A nanobody against a bacterial DUF4160 protein

The site on this bacterial DUF4160 domain-containing protein poses a problem of mixed chemistry. A helix presents an aromatic ring and small alanines among long, charged side chains, with an acidic loop beside it. A binder has to cover the nonpolar surface while leaving the charges either paired or in water. All structures and effects on binding here are a model's informed guesses, not measurements.

The target sequence is MRIINIHSPDIKQYQEFYTMPIIARFYGIIIKMFFIQSEHQPPHFHAIYGEYNAIFAIESLEMIEGDLPKRAYAFIAEWAQEHQQELLDMWNTQEFKQLPGLE

The starting nanobody, numbered sequentially like the target, is EVQLVESGGGLVQAGDSLRLSCTASGRNSRLPVVAWFRQAPGKEREFVSVIYIGIRSTDYADSVRGRFSISADSAKNTVYLQMNSLKPEDTAVYYCAVAIPTDSDTFRGLEDYGHWGQGTQVTVSS

This is the structural model for those sequences.
Amino acid sequence: MRIINIHSPDIKQYQEFYTMPIIARFYGIIIKMFFIQSEHQPPHFHAIYGEYNAIFAIESLEMIEGDLPKRAYAFIAEWAQEHQQELLDMWNTQEFKQLPGLE
Amino acid sequence: EVQLVESGGGLVQAGDSLRLSCTASGRNSRLPVVAWFRQAPGKEREFVSVIYIGIRSTDYADSVRGRFSISADSAKNTVYLQMNSLKPEDTAVYYCAVAIPTDSDTFRGLEDYGHWGQGTQVTVSS
């Protein structure tokens, strides 16, 4: 475990990553979105499924980083397609709310 | 609801190639998991190929692996099946289908799919 300087931009990013709001939960999948936007990535969300962690672009619904089982991908893609505009709105406004999951 | 239309079937000779298309329209026409199945006369519908579009992953039945290639053009809401080195055994009606939520990790079963096209006939003469 390393010591982190609290005045560094790096520590602020780490703190916000670990405190990212949960947008939805379904079938063991957790959807989260960053408070701080990276200039290197398009509008995106994180999907967490057990030990798997993946990043999806909101507009294309393509996985831009990470890995997932096929079943989890199918659920995430269906959910994200239904909520695509809401996800993009939350990204653009940085005003986050929980969304319904899949049943 | 999504509507699927297959096209590109026809009569060809053994060794020829064909490209089938499956175009989606209607509400939520983005197709995250799409498969091709086929049904020969008097036989059960069988799995051919599947594509997981957002992760760019594919799978194939052993009988077509190396000869068929599945791909997608998301801008056109279209999935293709390139069929090379066709054999008389490939003669069938080819269907595209879109997956539904399921317990499966393989997506090879008929039960994994809930939206089907009407099919396109492929006939391969010797």

At the outset, binder CDR1 lies along the helix near target Y73 and A77, CDR2 reaches from Y73 to the loop at E62 and M63, and CDR3 covers the stretch from K70 to E78. Each candidate carries one substitution in the binder and is compared with the template, the best design so far.

For the D103→S variant, the predicted binding affinity holds steady. In CDR3, D103 forms a salt bridge with target R71, whereas serine only grazes it. The ion pair seems to contribute little, and the template stays as it is.

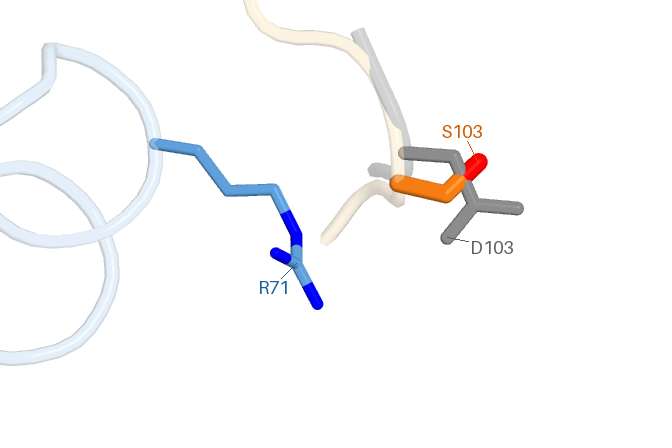
D103→S beside target R71, with the old side chain in gray, the new one in orange and target residues in blue. These views use one predicted model apiece and draw its polar contacts as dashes; the text counts only contacts that most of the models share.

With S104→F, the next position in CDR3, predicted affinity falls sharply. The serine only brushes target R71, yet the phenylalanine variant cannot be placed reliably on the target. A rigid ring may disturb the loop, but so faint a starting contact does not explain the loss.

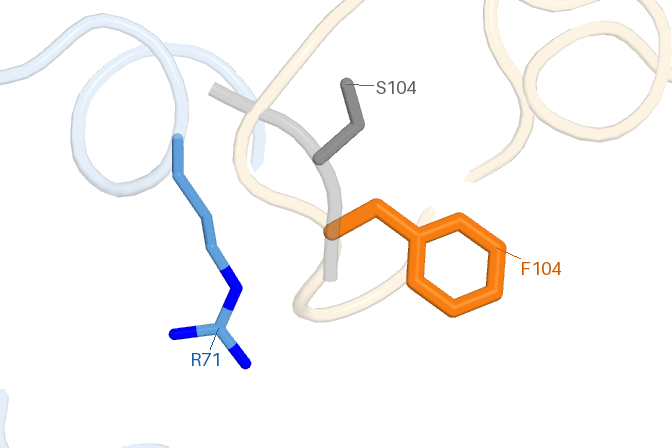
S104→F near target R71, overlaid on the template's pose.

Under F107→D, expected affinity goes down steeply. This CDR3 ring rests against target K70, R71 and A74, and with aspartate the model finds no convincing complex. Although an acid might seem to suit the basic residues, the ring probably uses their hydrocarbon stems, which aspartate cannot cover.

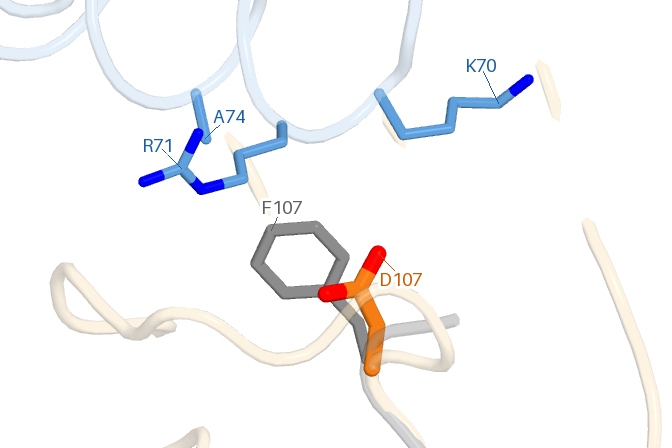
F107→D with target K70, R71 and A74, overlaid on the template's pose.

For R30→S in CDR1, modelled affinity declines greatly. The arginine hydrogen-bonds to the backbone of target E59 and S60, while its own backbone bonds to Q81, linking the target's loop and helix. Serine keeps only a faint touch on Q81 and is presumably too short to span the gap.

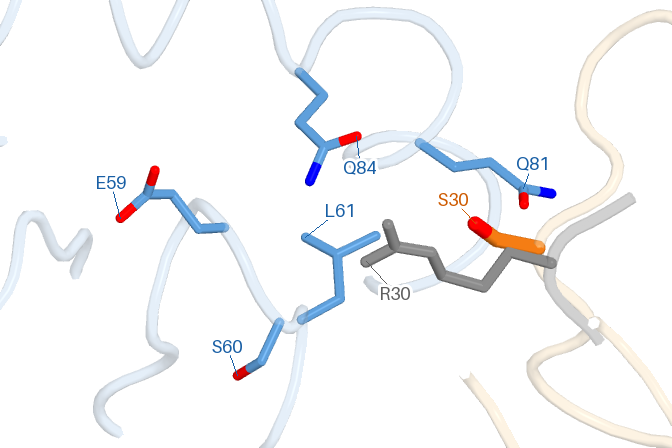
R30→S among target E59, S60, L61, Q81 and Q84.

When Y52→K modifies CDR2, computed affinity falls a long way. The tyrosine lies against target K70 and Y73, and the lysine variant has no dependable binding geometry. Losing a broad ring and bringing a positive charge near K70 could both contribute.

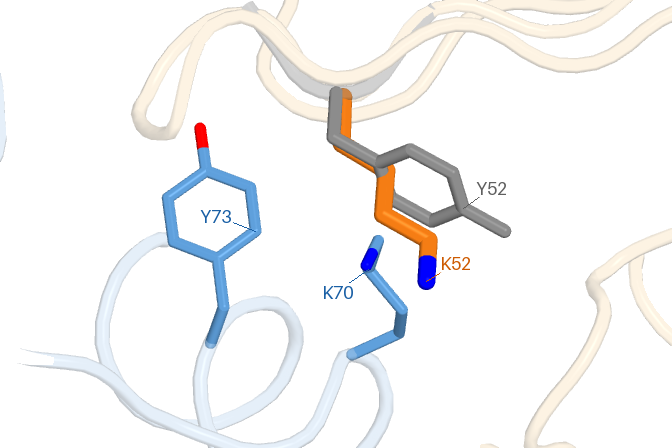
Y52→K with target K70 and Y73, overlaid on the template's pose.

Under P32→Y, predicted affinity goes up. In CDR1, proline contacts target Y73 and A77 and makes a backbone hydrogen bond to Y73. Tyrosine keeps these, extends over A74 and E78, and hydrogen-bonds to E78. The small alanines likely leave room for a ring to lie along the helix. This candidate becomes the template.

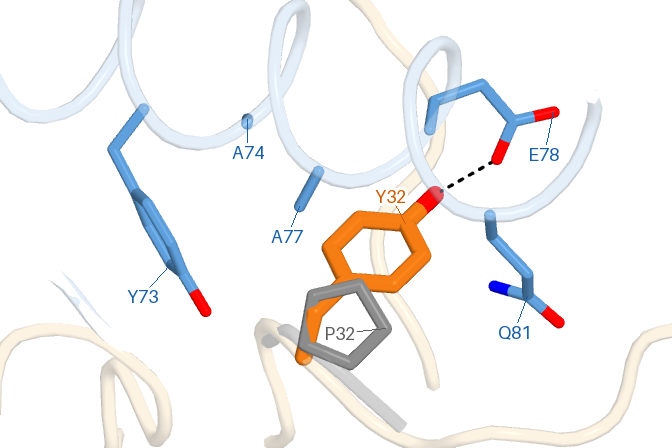
P32→Y against target Y73, A74, A77, E78 and Q81.

For the G54→K variant, expected affinity declines severely. This CDR2 glycine makes a backbone-to-backbone hydrogen bond with target M63, and its backbone also bonds to Y73. With lysine, no trustworthy complex emerges, suggesting that so close an approach leaves no room for a long side chain.

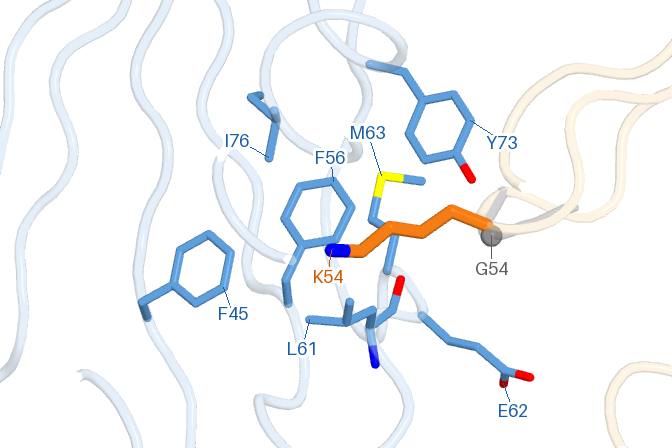
G54→K near target L61, E62, M63 and Y73, overlaid on the template's pose.

With I55→V, also in CDR2, modelled affinity falls sharply. Valine touches the same target residues as isoleucine, M63, K70 and Y73, but binder Y32 loses its packing against Y73. The missing carbon may loosen the fit around that ring, though the contacts only partly account for so large a drop.

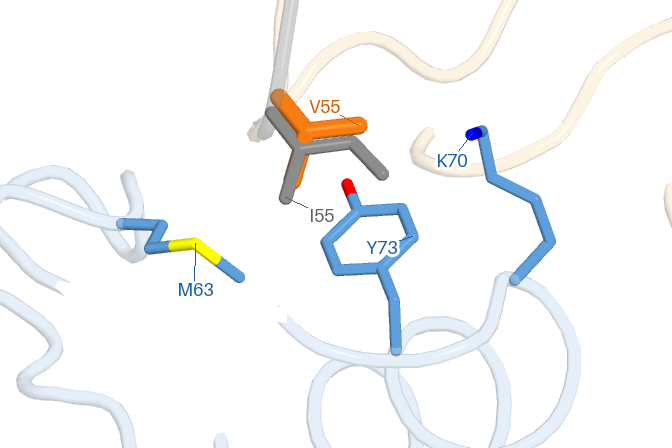
I55→V against target M63, K70 and Y73.

Under S104→G, computed affinity holds steady. Glycine, like serine, hardly meets target R71, so the hydroxyl appears dispensable. Binder Y32 loses its packing with Y73 and its hydrogen bond to E78 at no evident cost, which cautions against blaming the valine result on Y32 alone. The template keeps serine.

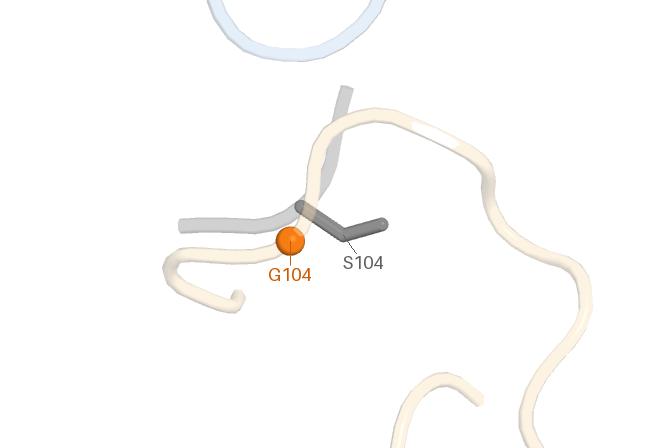
S104→G, with no target residue close enough to draw.

For R56→S, predicted affinity declines. This CDR2 arginine forms a salt bridge with target E62, while serine makes no lasting contact. Unlike the ion pair at binder position 103, this one appears to matter.

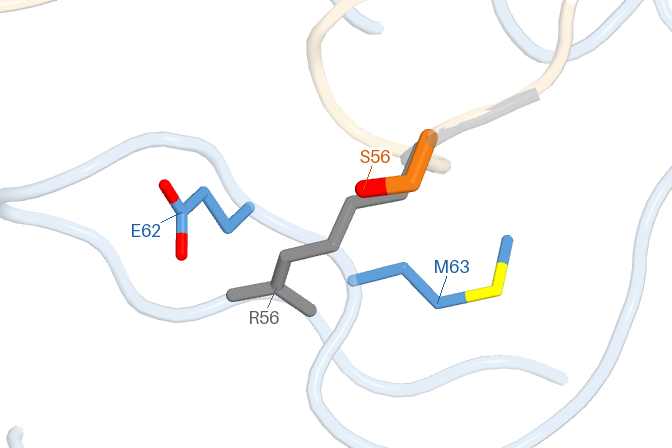
R56→S beside target E62 and M63.

The substitution I53→M in CDR2 makes expected affinity fall heavily. Both residues only skim target Y73, and binder N28 even gains a backbone hydrogen bond to Q81, so the contacts offer no explanation. Perhaps the branched isoleucine supports the shape of the loop.

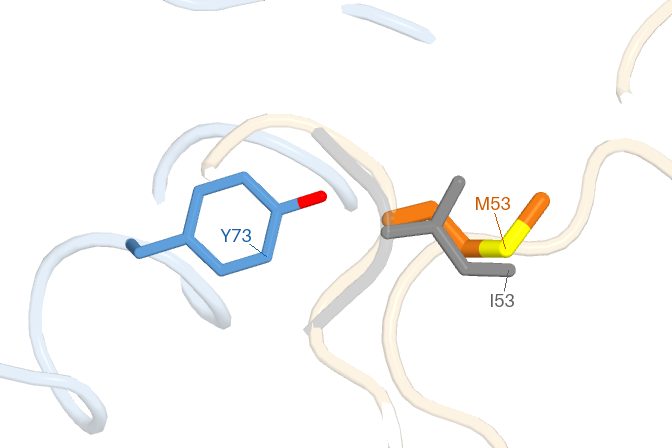
I53→M near target Y73.

Under T102→F in CDR3, modelled affinity stays about level. Threonine lightly touches target R71 and F75, whereas the phenylalanine bonds to R71 through its backbone, with no packing of the ring. Binder P101 gains contact with A74, and Y32 loses its bond to E78. The changes may offset one another, and the template is unchanged.

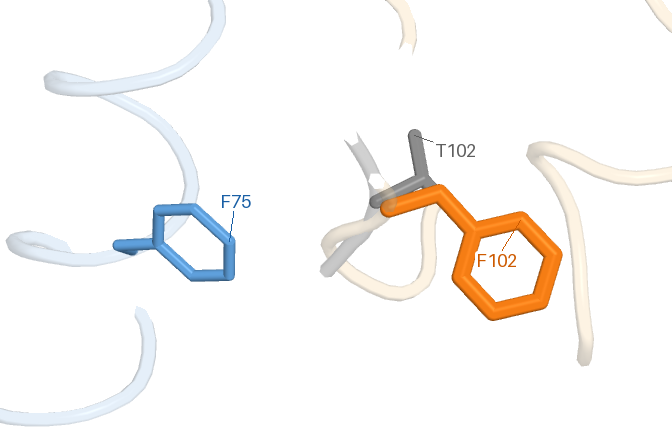
T102→F near target F75.

For the G54→S variant, computed affinity declines steeply. In place of glycine's backbone bonds to target M63 and Y73, there is again no credible complex. Even a small side chain seems too much, whether through crowding or because the turn needs backbone angles that favor glycine.

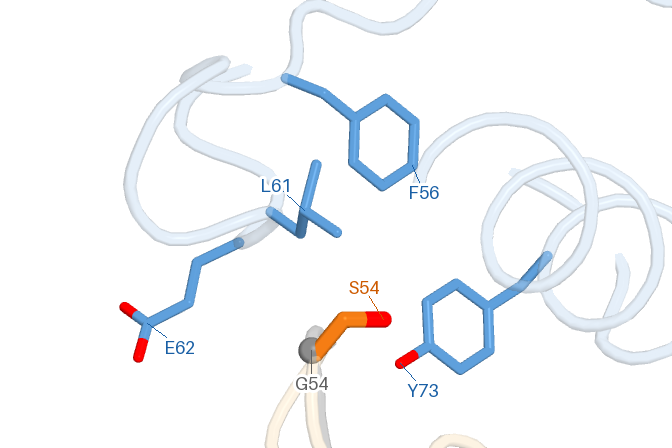
G54→S with target F56, L61, E62 and Y73, overlaid on the template's pose.

With V33→I in CDR1, predicted affinity rises. Isoleucine contacts target Y73 and A74 just as valine does, while binder P101 gains packing against A74 and Y32 gives up its packing against E78. The extra carbon plausibly fills this nonpolar patch more snugly. I33 joins Y32 in the template.

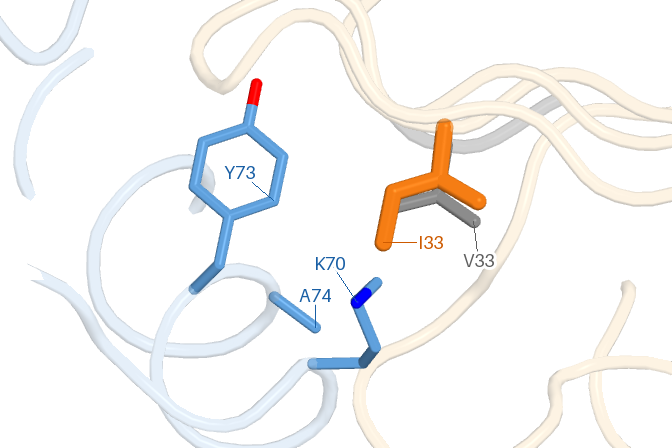
V33→I against target K70, Y73 and A74.

Under G54→M, expected affinity goes down drastically. The model cannot settle on a complex, where glycine had held its backbone against target M63 and Y73. Charged, small polar and nonpolar replacements all fare alike, which points to a need for no side chain at all.

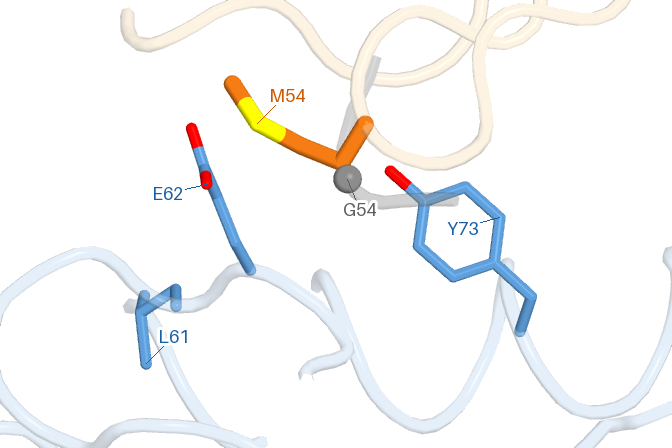
G54→M beside target L61, E62 and Y73.

For S104→R, modelled affinity holds steady. Serine grazes target K70 and R71, and arginine grazes only R71. Binder D105 gains contacts with P69 and K70, including a hydrogen bond to the K70 backbone, while Y32 loses its bond to E78. Since arginine is tolerated, size alone is unlikely to explain the phenylalanine result on the earlier template. The substitution is not kept.

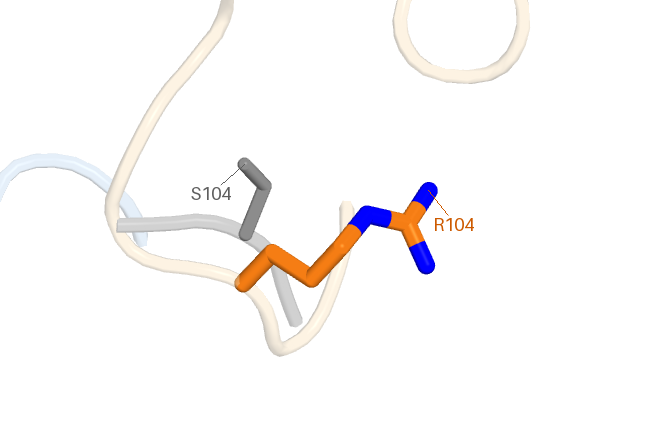
S104→R, with no target residue near enough to show.

The best design is therefore P32→Y + V33→I, with a confidently modelled interface and predicted binding far better than at the start. Its sequence is EVQLVESGGGLVQAGDSLRLSCTASGRNSRLYIVAWFRQAPGKEREFVSVIYIGIRSTDYADSVRGRFSISADSAKNTVYLQMNSLKPEDTAVYYCAVAIPTDSDTFRGLEDYGHWGQGTQVTVSS

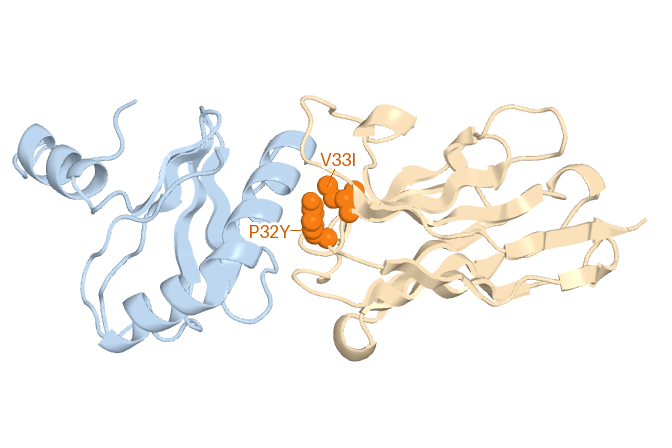
The final complex, with the target in pale blue, the binder in pale orange and the side chains that differ from the start as orange spheres.

The predictions favor close nonpolar cover of the target helix from K70 to A77, centered on Y73 and A74. On the binder, that means tyrosine at 32 and isoleucine at 33, with Y52, I55 and F107 retained. The hydrogen bond from Y32 to target E78 disappears in several candidates without penalty, so the ring probably matters more. Toward the target loop, the predictions favor glycine at binder position 54 for backbone pairing with M63, and long arginines at 30 and 56 to reach the backbone around S60 and the charge of E62.

They disfavor replacing the rings at 52 and 107 with charged residues, shortening I55 or either arginine, and putting a side chain at 54. Methionine at 53 and phenylalanine at 104 are also best avoided, although these positions hardly touch the target. The other substitutions tried at binder positions 102 to 104 are tolerated but bring no predicted gain.